The site on Ycf40 from Cyanidioschyzon merolae poses a mixed chemical problem: hydrophobic side chains and backbone groups along its strands lie beside positively charged loop residues. A binder must cover the oily parts without leaving polar groups stranded. The binder here is a nanobody, and all structures and outcomes come from computational prediction, with no experimental check.

Target sequence: MLVIYINGHLTLFKRVMTLQELLDFLKAPLHLITVELNGKVVPSGQWKSISLKSRDRLEIITFAPGG

Starting nanobody: QVQLQESGGGLVQAGGSLRLSCAASGSTSSILITGWYRQAPGKEREFVAGIYSDGGTDYADSVKGRFTISRDNAKNTVYLQMNSLKPEDTAVYYCAVIVPTGPGDYYTEDDIDEYWGQGTQVTVSS

Numbering runs sequentially along each chain, not by an antibody scheme. Each design is compared with the reference, the best so far, which changes only when a substitution is carried forward.

## Asparagine at 106

What does changing the binder's Tyr106 to Asn do? The design ranks worse. In CDR3, the tyrosine rests against target Thr11, Phe13 and Phe25, whereas with asparagine the complex cannot be placed reliably. A small amide is probably a poor replacement for a ring on this aromatic patch.

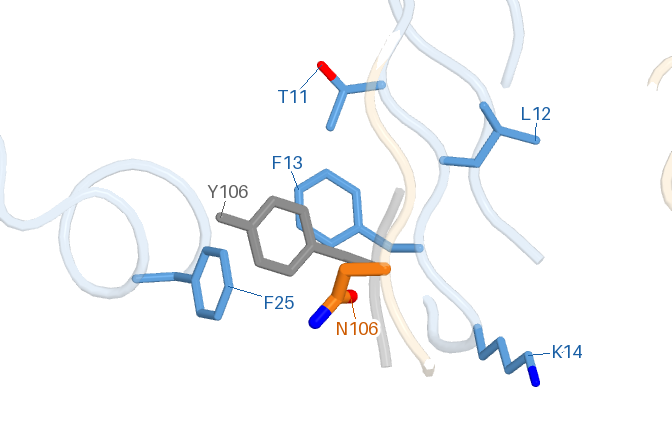
Tyr106 to Asn beside target Thr11, Phe13 and Phe25, with the old side chain gray, the new one orange and target residues blue. In every panel, a dashed line is a polar contact in that particular model; only those that persist from model to model count as bonds in the text.

## Arginine at 102

How does Gly102 to Arg, also in CDR3, fare? It brings a predicted gain and becomes the reference. Neither residue keeps steady contact with the target, and binder Tyr107 loses its hydrogen bond to target Lys14, so the contacts do not explain the improvement.

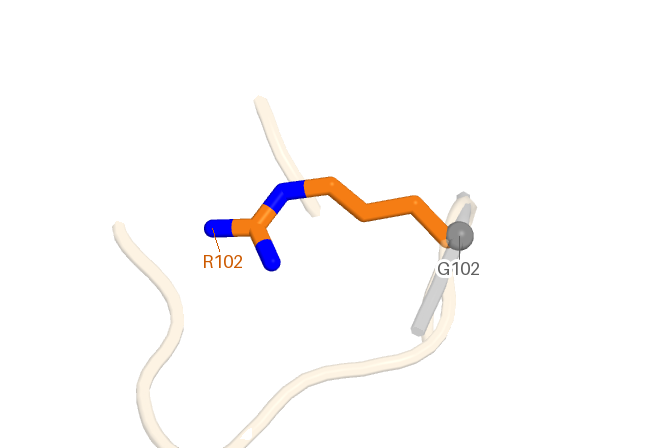
Gly102 to Arg, with no target residue near enough to be drawn.

## Glutamate at 105

Does Asp105 to Glu make a difference? Predicted affinity is about the same. Both CDR3 residues form a backbone-to-backbone hydrogen bond with target Lys14, a link that needs no particular side chain. The longer glutamate also leans on that lysine, while binder Tyr52 loses a hydrogen bond to target Ser54.

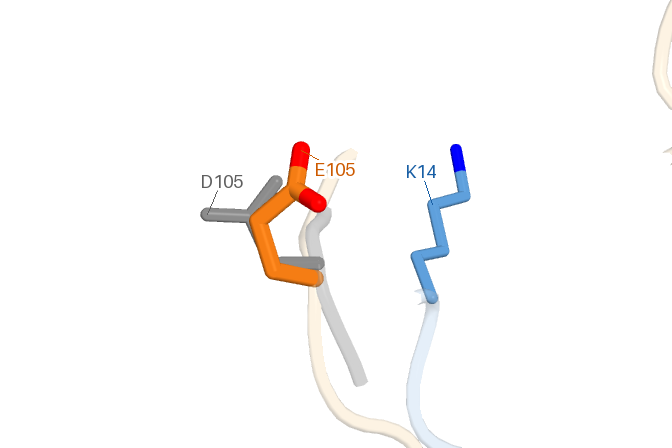
Asp105 to Glu beside target Lys14.

## Arginine at 98

What happens with Ile98 to Arg? It is predicted to be tolerated, without gain. This CDR3 isoleucine only grazes target Leu10 and Leu12, while arginine lies against Leu10, presumably using its hydrocarbon stem. Elsewhere, binder Leu32 gains contact with target Leu12, and binder Tyr52 loses its bond to target Ser54.

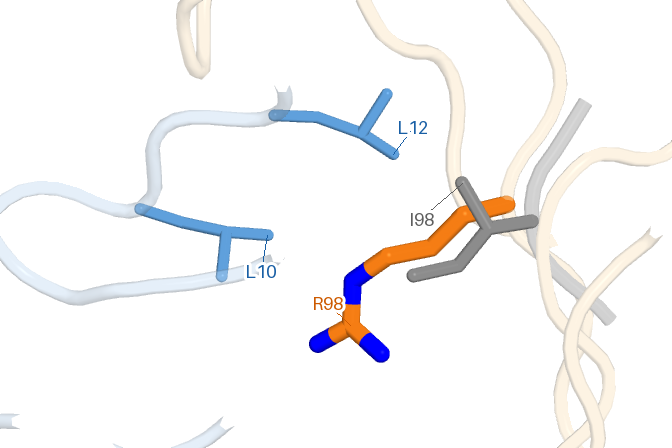
Ile98 to Arg near target Leu10 and Leu12.

## Threonine at 112

What comes of Ile112 to Thr in CDR3? Predicted affinity decreases. Isoleucine sits against target Leu12, but threonine makes no lasting contact. Smaller and more polar, it likely leaves part of that leucine uncovered.

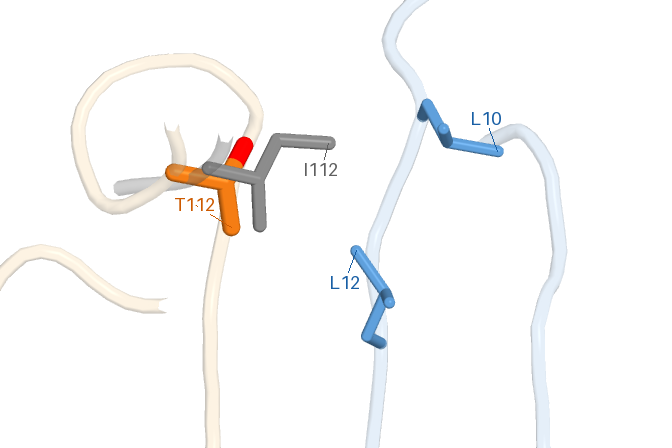
Ile112 to Thr near target Leu10 and Leu12.

## Methionine at 98

How does Ile98 to Met compare? It ranks level with the reference. The flexible methionine settles against target Leu10, which isoleucine merely brushes. As with arginine, closer contact there seems to add little.

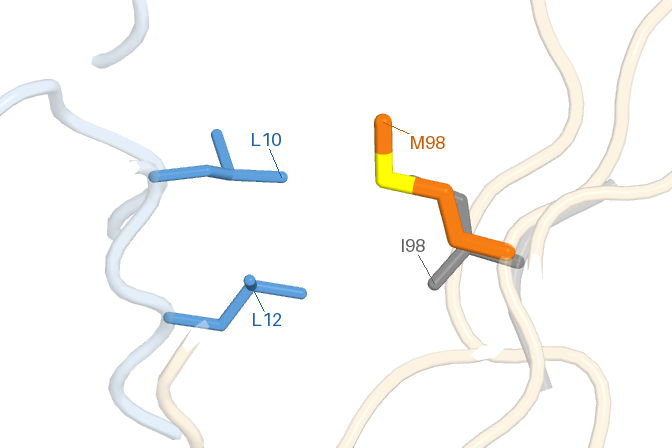
Ile98 to Met near target Leu10 and Leu12.

## Leucine at 33

In CDR1, what is the effect of Ile33 to Leu? The calculation shows no clear preference. Isoleucine meets target Val3 and Leu12, while leucine, equal in size but branched differently, retains only Val3. Touching Leu12 from this position appears dispensable.

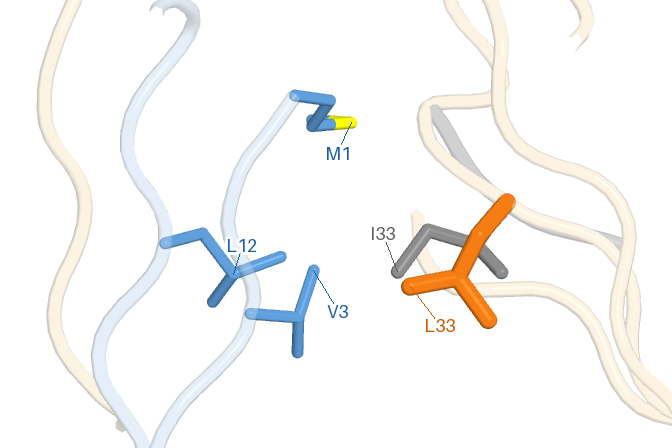
Ile33 to Leu near target Met1, Val3 and Leu12.

## Serine at 107

Back in CDR3, what follows from Tyr107 to Ser? The result is a large predicted loss. Tyrosine lies against target Leu12 and also hydrogen-bonds to it, backbone to backbone. With serine, no dependable binding arrangement emerges. Serine has the same backbone groups, which suggests that the missing ring is what matters.

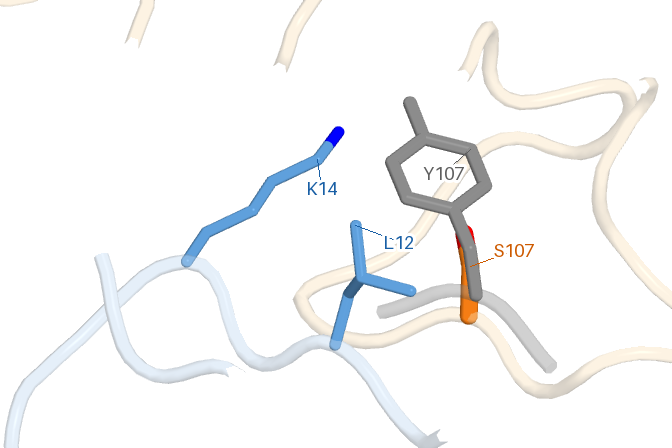
Tyr107 to Ser near target Leu12 and Lys14.

## Glutamate at 107

And Tyr107 to Glu? This is predicted to be severely damaging, and the binder's placement is again uncertain. A carboxylate could in principle pair with nearby target Lys14, but it probably cannot replace the broad, nonpolar face that tyrosine presents to target Leu12.

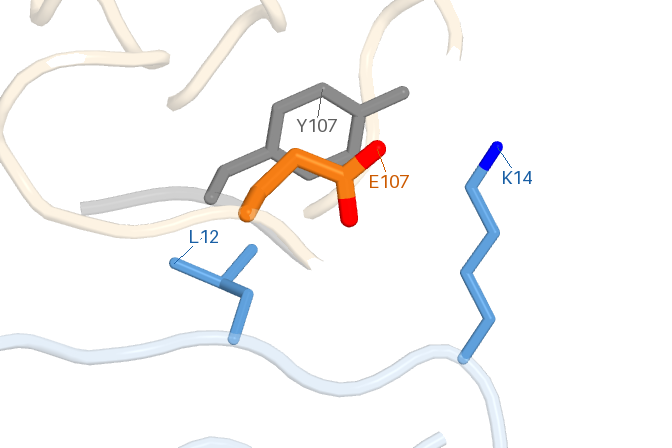
Tyr107 to Glu near target Leu12 and Lys14.

## Leucine at 98

Where does Ile98 to Leu rank? It comes out roughly even with the reference. Isoleucine skims target Leu10 and Leu12, and leucine skims only Leu10, while binder Leu32 picks up contact with target Leu12. With arginine, methionine and leucine all tolerated, this position seems undemanding.

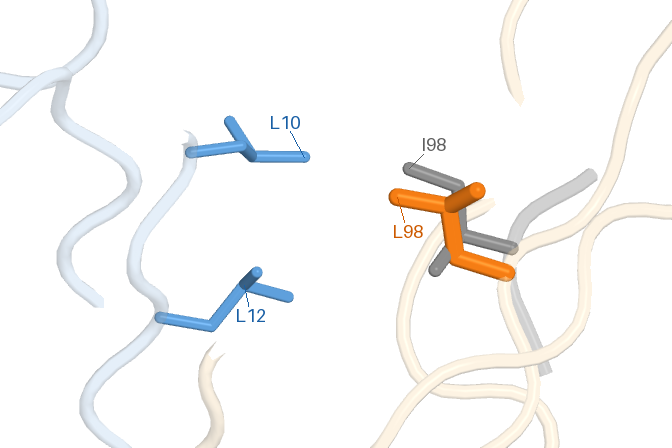
Ile98 to Leu near target Leu10 and Leu12.

## Aspartate at 104

What does Gly104 to Asp do in CDR3? The calculation disfavors it. Glycine has only a glancing contact with target Lys14, whereas aspartate hydrogen-bonds to it through its own backbone. That added bond does not account for the loss. One possibility is that the loop depends on glycine's conformational freedom.

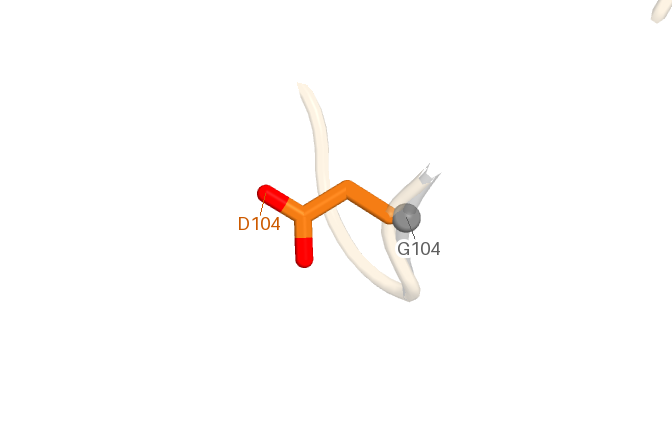
Gly104 to Asp, with no target residue within drawing range.

## Tryptophan at 107

How does the calculation treat Tyr107 to Trp? Predicted affinity increases, and the substitution is carried forward alongside Arg102. Tryptophan preserves the backbone bond and side-chain contact with target Leu12 and extends over target Lys14, though binder Tyr52 loses its bond to target Ser54. The larger ring plausibly covers both the leucine and the lysine's hydrocarbon stem. Together with the serine and glutamate results, this points to a preference for aromatic surface.

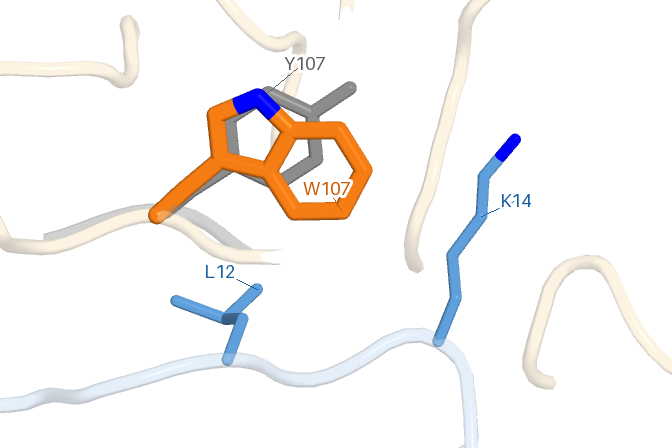
Tyr107 to Trp beside target Leu12 and Lys14.

## Asparagine at 58

In CDR2, does Asp58 to Asn change anything? The ranking hardly moves. Aspartate forms a salt bridge with target Arg55. Neutral asparagine instead rests against that arginine and hydrogen-bonds to the backbone of target Ser54. Either the new contacts compensate or the salt bridge contributes little.

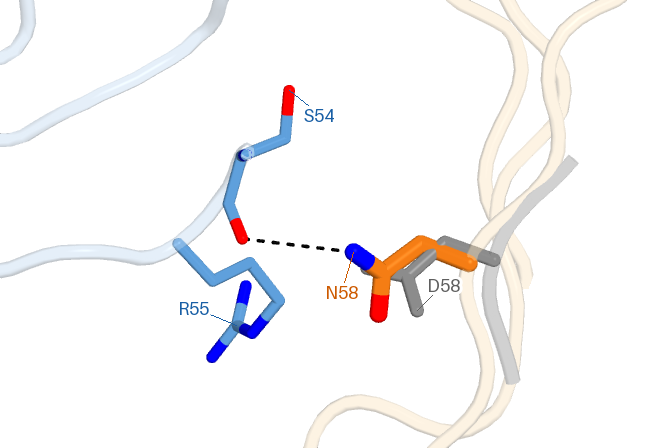
Asp58 to Asn beside target Ser54 and Arg55.

## Glutamine at 106

What about Tyr106 to Gln? It gives a predicted loss. Glutamine still reaches target Phe13 and Phe25 but gives up Thr11, and neighboring binder Trp107 no longer lies against target Leu12. Both amides tried here rank worse, suggesting that the tyrosine ring suits the phenylalanines and may help position its neighbor.

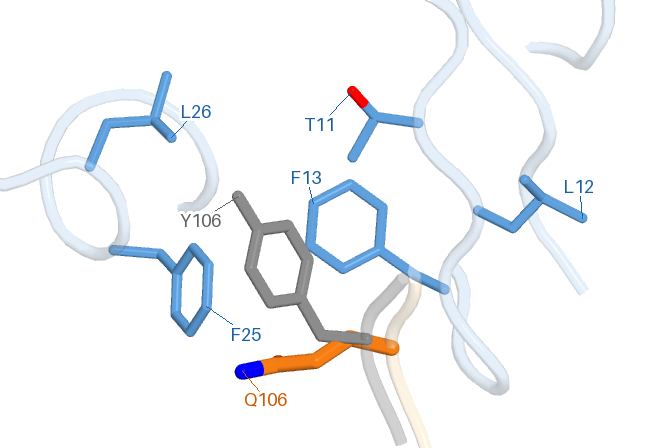
Tyr106 to Gln near target Thr11, Leu12, Phe13 and Phe25.

## Valine at 33

How does Ile33 to Val turn out? It is favored by the calculation and joins Arg102 and Trp107 in the reference. Isoleucine presses against target Val3 and Leu12, while the shorter valine only brushes these and target Met1. The contacts offer no direct explanation. Since the equally bulky leucine made no difference, a smaller side chain may let its neighbors settle better.

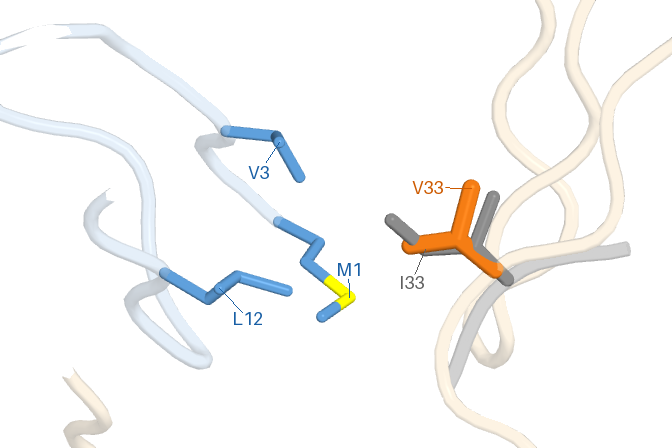
Ile33 to Val near target Met1, Val3 and Leu12.

## Asparagine at 58, with Val33

What does Asp58 to Asn do in this background? Predicted affinity is essentially unchanged. Here aspartate makes only faint contact with target Ser54 and Arg55, and asparagine again bonds to the Ser54 backbone. The negative charge appears optional.

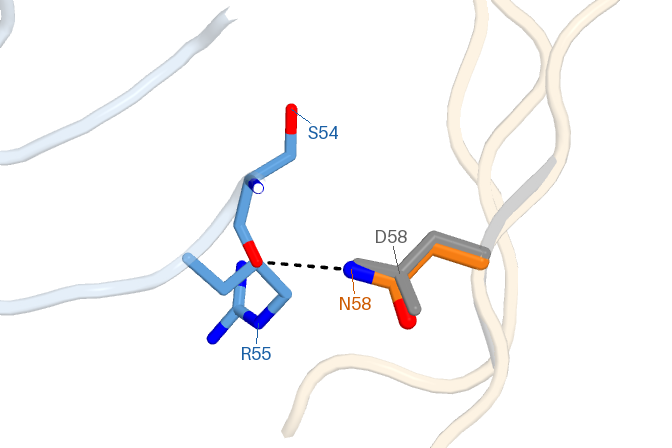
Asp58 to Asn near target Ser54 and Arg55.

## The resulting design

The best design combines Ile33 to Val, Gly102 to Arg and Tyr107 to Trp. It ranks far better than the start, and its interface is predicted with confidence.

Final nanobody: QVQLQESGGGLVQAGGSLRLSCAASGSTSSILVTGWYRQAPGKEREFVAGIYSDGGTDYADSVKGRFTISRDNAKNTVYLQMNSLKPEDTAVYYCAVIVPTRPGDYWTEDDIDEYWGQGTQVTVSS

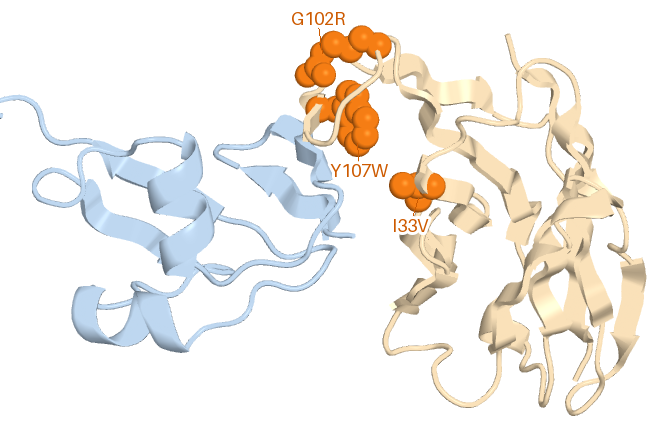
The whole final complex, with the target pale blue, the binder pale orange and side chains that differ from the start as orange spheres.

## What the target wants

The predictions favor a CDR3 that runs along the target's strand, with binder Asp105, Trp107 and Glu109 making backbone hydrogen bonds to target Lys14, Leu12 and Leu10, respectively. On this frame, they prefer tyrosine at binder position 106 against the target's phenylalanines, tryptophan at 107 over target Leu12 and Lys14, and hydrophobic isoleucine at 112 against the same leucine. They also favor a compact valine at 33, glycine at 104 and, for unclear reasons, arginine at 102.

Binder Leu32, Phe47, Tyr52 and Asp54 extend the modelled interface across target Met1, Val3, Leu12, Ser54 and Arg55, but like Glu109 they were never varied. Binder positions 58, 98 and 105 accept the alternatives tried. The predictions argue against swapping the rings at 106 and 107 for smaller polar or acidic side chains, placing threonine at 112, or putting aspartate at 104.